The starting design is a 68-residue helical minibinder set against a NUDIX domain-containing protein from a Gemmatimonadota bacterium. All structures and binding outcomes described here are computed, not measured.

Target sequence: MKIRHRAYAYITNGSRLLLFTHPEAPEAGIQVPAGTIEPGEDPQDAVMREAKEETGLTELRYEQFLAQDTRDMRDCGREELQYRWFFHLSVQGPTEETWRHGEHAEDGSVIHPFDFFWADVRALPKLVANYDDKIDLLVESMNARKAGIP

Starting binder: LHFTEDRPLTPEEMKAVVKEAMREAEKEEGGKLEDKNFKRLYDFLKDNPNAKGAHERAKKFALILLRQ

The binder sits on three neighbouring patches. Its loop at K32 to E34 and the start of helix 2 follow target residues R74 to E79. Binder F44, K60, F61 and I64 cover target H22 to A28. The binder's C-terminus offers backbone hydrogen bonds to target R4, R6 and R78, and its last residue, Q68, rests against target Q31.

## Variant 1: K32E

Binder K32 lies against target E79, and their backbones share a hydrogen bond. With glutamate here, the design is predicted to bind far more weakly. The model cannot place the new residue reliably. One possibility is that another acid beside binder E34 and target E79 concentrates too much negative charge.

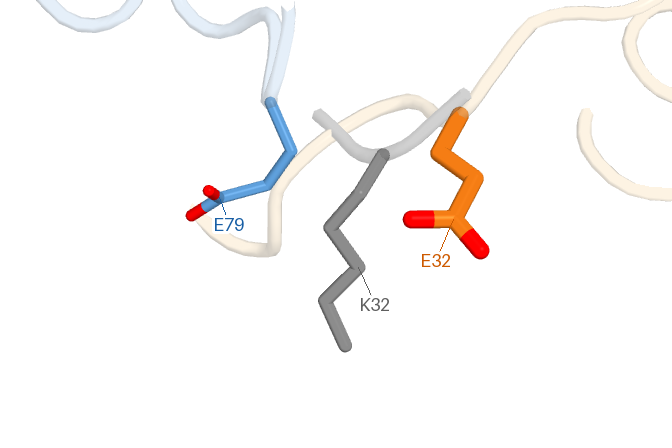
K32E beside target E79, with the old side chain gray, the new one orange and target residues blue. Each close-up shows one of several predicted models, with close polar atoms joined by dashes; only those that persist from model to model count as bonds in the text.

## Variant 2: E34N

Binder E34 pairs its backbone with target G77 and touches target R74 and E79, bringing two acids close together. Asparagine comes out ahead in the prediction and is carried forward. It keeps the backbone pairing and adds hydrogen bonds to target E79 and the R74 backbone. The neutral amide probably turns a repulsion into an attraction.

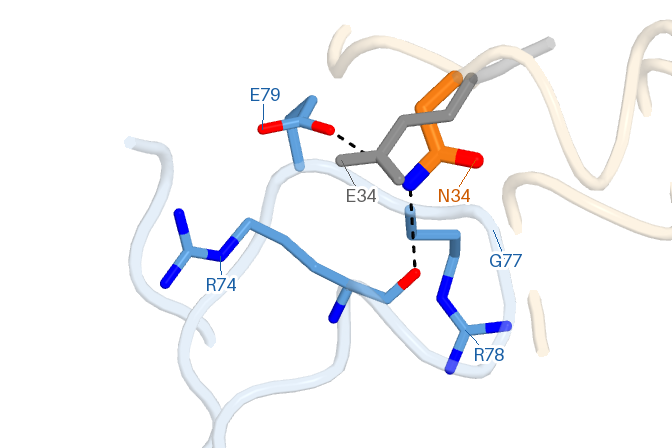
E34N with target R74, G77, R78 and E79.

## Variant 3: N37H

In helix 2, binder N37 hydrogen-bonds to the backbone of target C76 and G77. The variant scores far below the best design so far. Histidine loses both bonds and only grazes C76, suggesting that its rigid ring fits this turn poorly.

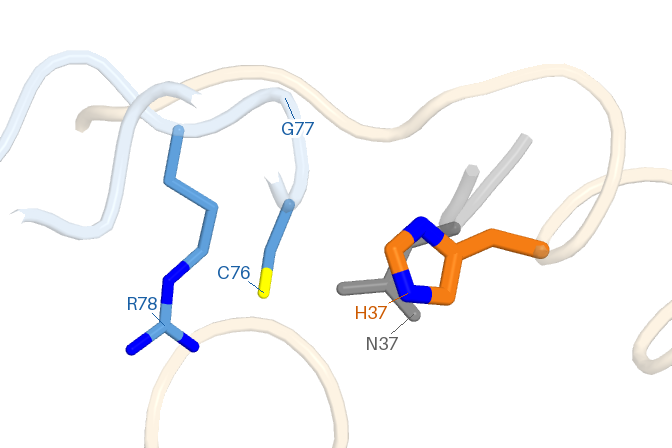
N37H with target C76, G77 and R78.

## Variant 4: F44Y

Further along helix 2, binder F44 rests on target E27. Tyrosine leaves predicted binding essentially unchanged and is not kept. Its ring makes the same contact, and the hydroxyl apparently adds nothing useful.

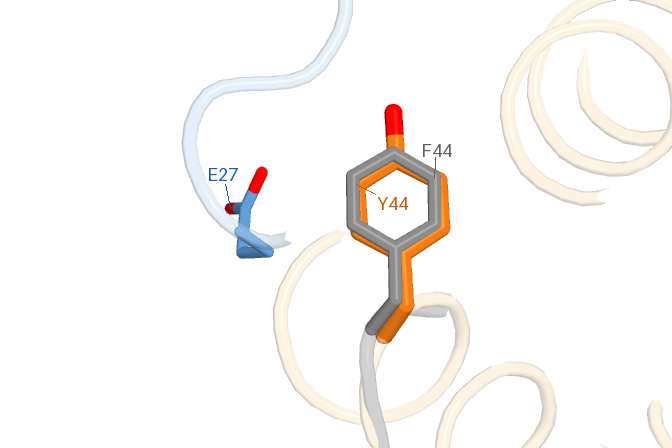
F44Y with target E27.

## Variant 5: K32E

Binder K32 still lies along target E79, but this time the substitution is made with binder N34 in place. The result is expected to be a stronger binder and is adopted. E32 keeps the lysine's contacts, so these do not explain the gain. The contrast with variant 1 suggests that the loop accepts this acid only once the one at position 34 is gone.

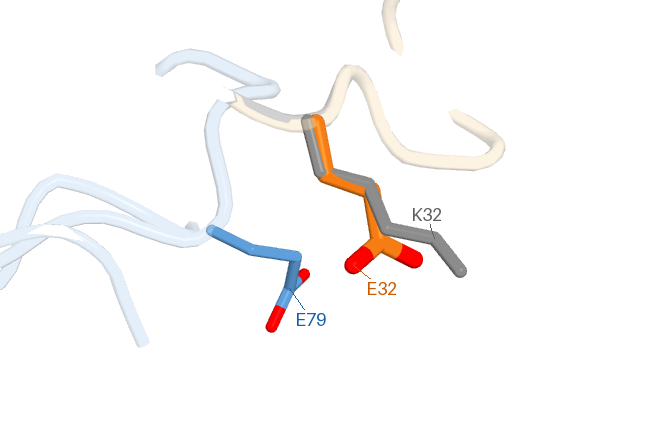
K32E with target E79.

## Variant 6: G31V, N37M, L63R

Binder G31 only brushes target K2, binder N37 bonds to the backbone of target C76 and G77, and L63 in helix 3 has no lasting contact. Together the substitutions score above the best design so far, and all are carried forward.

V31 now sits against target K2, M37 lies on target G77 without the old hydrogen bonds, and R63 finds no stable partner. Binder L33 also regains a contact with target R78. Added nonpolar contact may outweigh the lost bonds, though no single substitution can be credited.

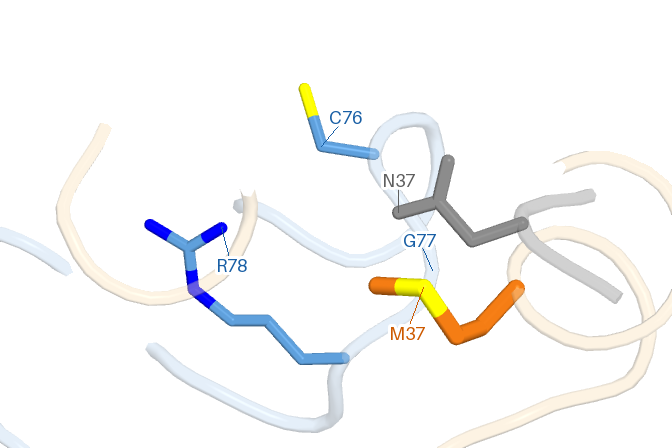
N37M with target C76, G77 and R78.

## Variant 7: K36E, Q68I

Binder K36, in helix 2, touches target D75. The binder's terminal Q68 hydrogen-bonds to target Q31 and the A28 backbone, and through its own backbone to target R4, R78 and Q82. The variant is predicted to bind more tightly, and both substitutions stay.

E36 moves onto target G77. I68 nestles against target A28 and V128, with backbone bonds to target R6 and R78. Binder R40 also switches from the backbone of target E27 to that of D75. Isoleucine plausibly suits its nonpolar neighbours, but its effect cannot be separated from that of E36.

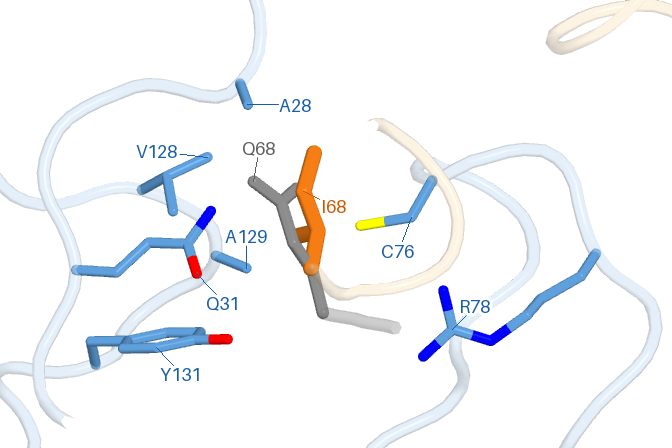
Q68I with target A28, Q31, C76, R78, V128, A129 and Y131.

## Variant 8: F61K

Binder F61, in helix 3, covers target A25 and E27. Lysine comes out level in the prediction, so phenylalanine stays. K61 keeps both contacts, forms a salt bridge with E27 and bonds to the backbone of target E24. The cost of partly burying a charge may cancel these gains.

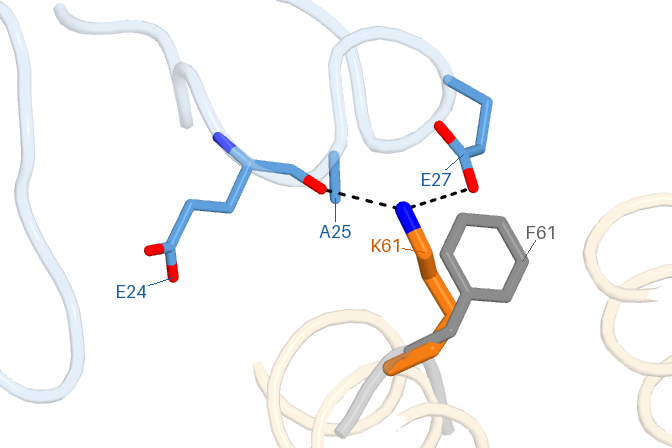
F61K with target E24, A25 and E27.

## Variant 9: V31G, R63Y, I68Q

Binder V31 contacts target K2 and R78, binder R63 skims target H112, and binder I68 meets target A28 and V128. The combination is expected to be a much weaker binder. Y63 settles on H112 and Q68 recovers its bond to target Q31, but G31 hardly reaches K2. Losing two branched nonpolar side chains is a plausible cause, although the effects are not separated.

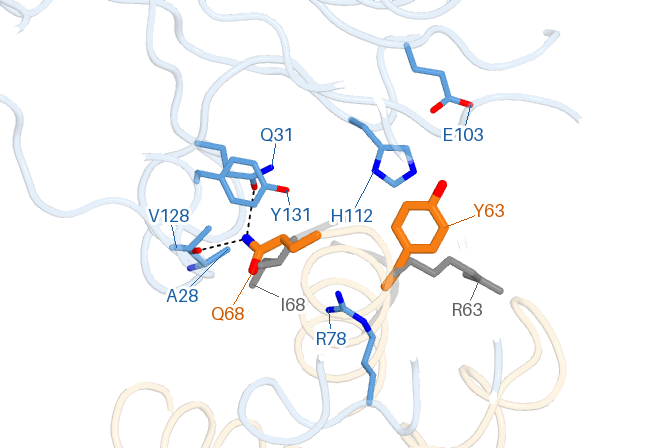
I68Q and R63Y with target A28, Q31, R78, E103, H112, V128 and Y131.

## Variant 10: R63Y

Binder R63, in marginal contact with target H112, is now changed alone. The variant scores about the same as the best design so far and is not adopted. Tyrosine lies against H112 and hydrogen-bonds to target E103, perhaps offset by the loss of a salt bridge between binder R67 and target E54. This points to the other two substitutions as the likelier problem in variant 9.

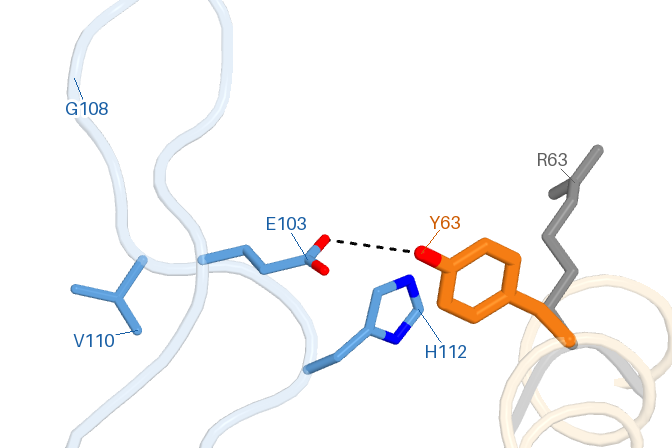
R63Y with target E103, G108, V110 and H112.

## Variant 11: L33S

In the binder's loop, L33 leans on target R78. Serine comes out far behind in the prediction. It makes only glancing contact with target G77 to E79, and is probably too short and polar to cover the arginine's hydrocarbon stem as leucine can.

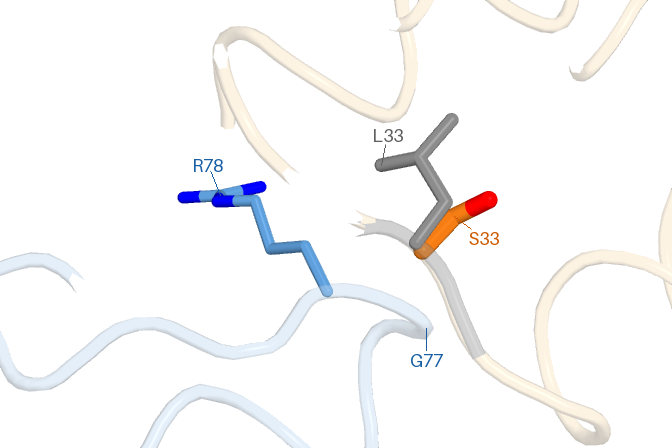
L33S with target G77 and R78.

## Variant 12: N34G, E36K, I68Q

Binder N34 hydrogen-bonds to target R74, G77 and E79, binder E36 touches G77, and binder I68 sits on target A28 and V128. The variant is predicted to bind more weakly. G34 retains only the backbone bond to G77, while K36 bonds to the target's D75 backbone and Q68 to target Q31. The new bonds apparently fail to replace what is lost, but each substitution's share is unknown.

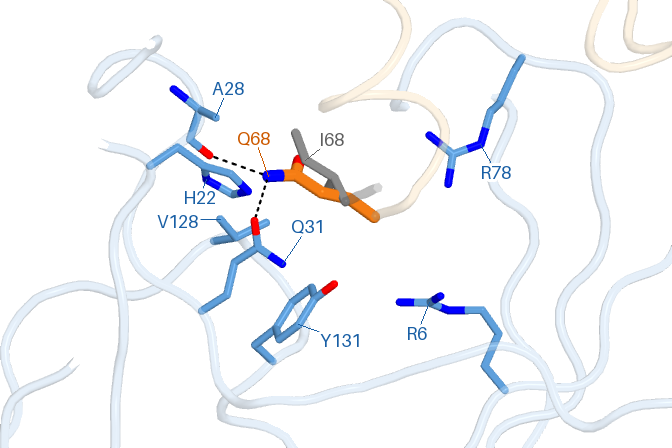
I68Q with target R6, H22, A28, Q31, R78, V128 and Y131.

## Variant 13: I68W

Binder I68 occupies the space beside target A28 and V128. Tryptophan scores below it. The larger residue keeps both contacts, reaches target C76 and adds hydrogen bonds, yet binder V31 leaves target R78 and binder I64 leaves target A25. Its bulk may shift the rest of the binder.

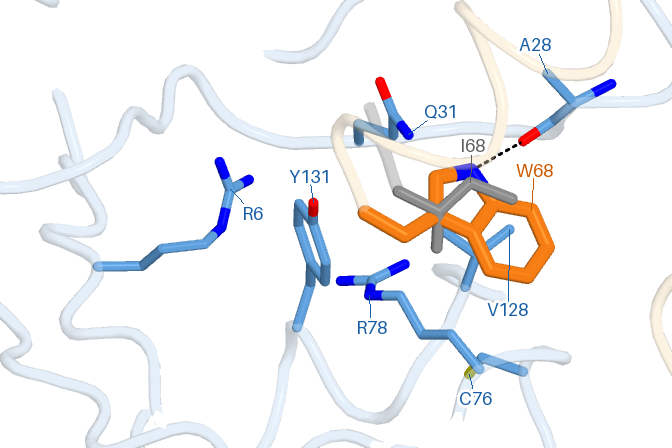
I68W with target R6, A28, Q31, C76, R78, V128 and Y131.

## Variant 14: L33M, E36D, R40V

Binder L33, E36 and R40 engage target R78, G77 and the D75 backbone, respectively. Replacing all three is predicted to weaken binding greatly. M33 and D36 scarcely reach the target, and V40 has no persistent contact. The hold on this segment seems to loosen at three points at once.

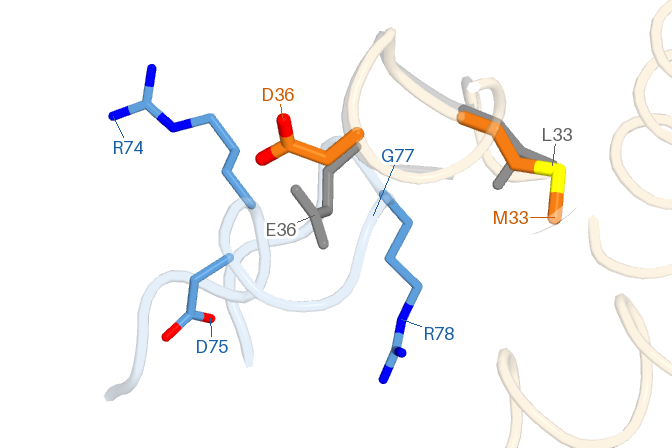
E36D and L33M with target R74, D75, G77 and R78.

## Variant 15: E29W, M37H

Binder E29, in helix 1, lightly touches target K2 and R4, while binder M37 rests on target G77. The pair scores far below the best design so far. W29 gains no firm contact and H37 loses its hold on the target. Variant 3 makes histidine the likelier cause, though tryptophan may contribute.

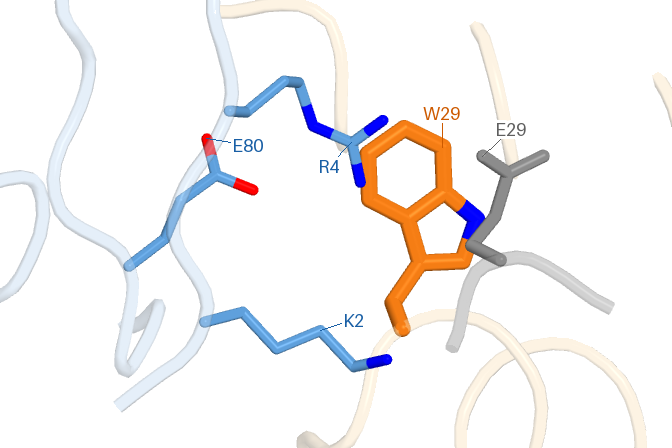
E29W with target K2, R4 and E80.

## Variant 16: L66M

Near the end of helix 3, binder L66 lies against target R78. Methionine makes no clear difference to predicted binding, and leucine is retained. M66 keeps the contact and adds a backbone bond to R78, so either nonpolar chain seems adequate.

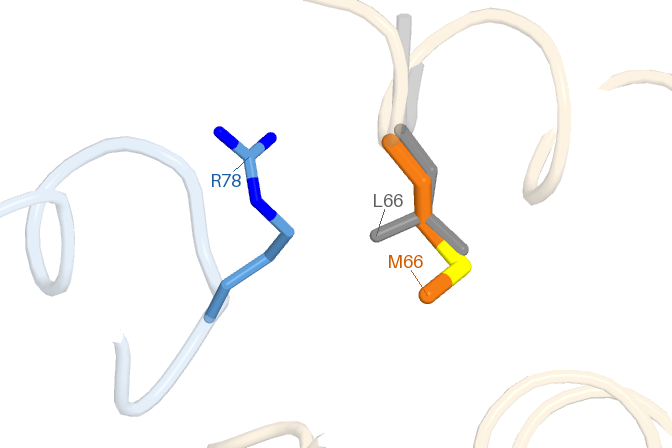
L66M with target R78.

## Variant 17: E32K, R40I, I68Q

Binder E32 pairs with target E79, binder R40 bonds to the target's D75 backbone, and binder I68 contacts target A28 and V128. This variant comes out behind in the prediction. K32 preserves the pairing, I40 merely brushes target C76, and Q68 trades nonpolar contacts for polar ones around target Q31. The contact changes implicate positions 40 and 68, but the charge reversal at 32 may matter too.

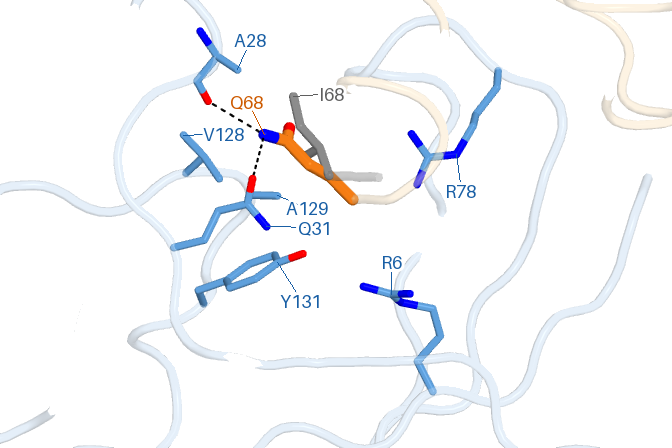
I68Q with target R6, A28, Q31, R78, V128, A129 and Y131.

## Variant 18: E36K, R63L, I64F

Binder E36 touches target G77, binder R63 grazes target H112, and binder I64 fits against target H22, E24 and A25. The result is expected to be a far weaker binder. K36 moves to target D75, L63 has no stable partner, and F64 exchanges target E24 for H112. Binder V31 and R40 let go of target R78 and D75. Either the larger ring or the reversed charge could be disturbing the fit.

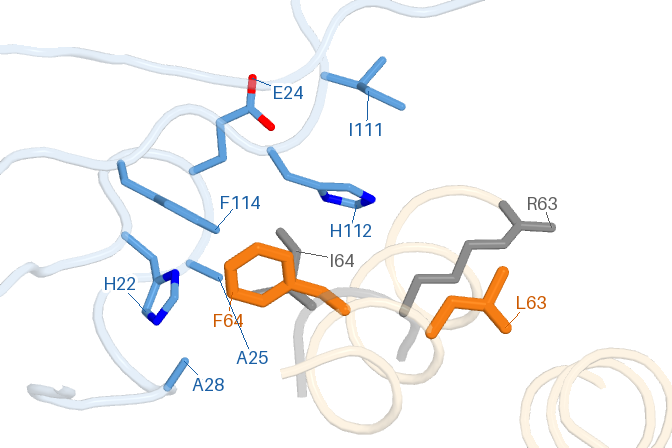
I64F and R63L with target H22, E24, A25, A28, I111, H112 and F114.

## Variant 19: P11S, R40I, I68Q

Binder P11, in helix 1, has no regular contact with the target, whereas binder R40 holds the target's D75 backbone and binder I68 meets target A28 and V128. The variant scores below the best design so far. S11 stays unengaged, I40 loses the hydrogen bond, and Q68 turns to target Q31. The resemblance to variant 17 suggests that the two shared substitutions are responsible.

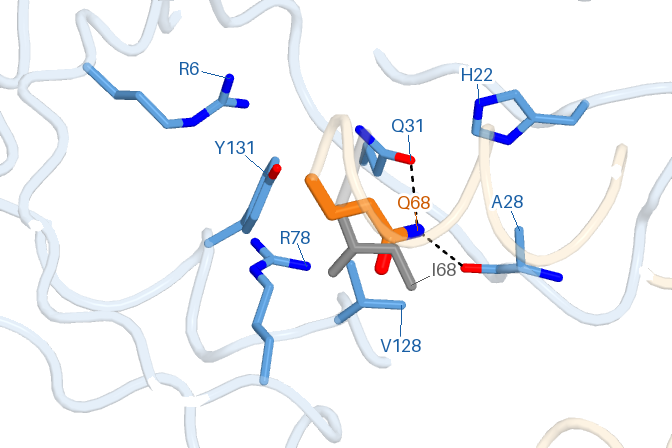
I68Q with target R6, H22, A28, Q31, R78, V128 and Y131.

## The final design and what the predictions favor

The best design overall is variant 7, which is predicted to bind far more tightly than the start. It carries G31V, K32E, E34N, K36E, N37M, L63R and Q68I.

Final binder: LHFTEDRPLTPEEMKAVVKEAMREAEKEEGVELNDEMFKRLYDFLKDNPNAKGAHERAKKFARILLRI

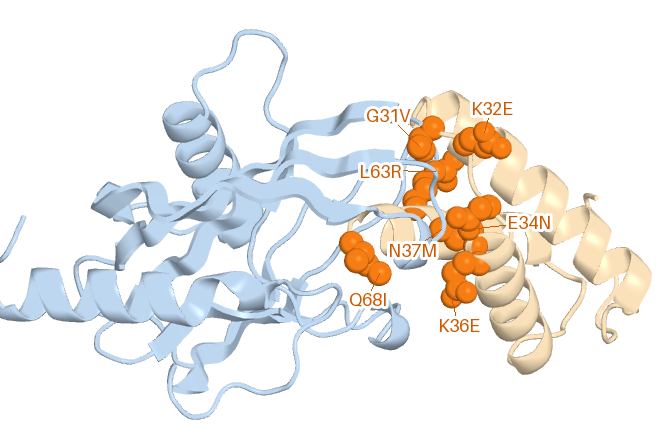
The final complex, with the target pale blue, the binder pale orange and side chains that differ from the start as orange spheres.

The predictions favor a close fit along target R74 to E79. Single substitutions support leucine at binder position 33 against target R78, a neutral amide at 34 beside target E79, and glutamate at 32 provided 34 is no longer acidic. Binder V31, E36, M37 and the long, hydrogen-bonding R40 complete this surface, though their support comes only from combined substitutions.

At the binder's C-terminus, the favored arrangement has backbone bonds to target R6 and R78 and medium-sized nonpolar side chains: I68 against target A28 and V128, and I64 against target H22 to A25. Binder positions 44, 61, 63 and 66 tolerate the single substitutions tried, and extra polar contacts there bring no predicted gain.

The predictions argue against acids at both 32 and 34, serine at 33, histidine at 37 and tryptophan at 68. With less certainty, they also discourage shortening binder R40 or returning position 68 to glutamine.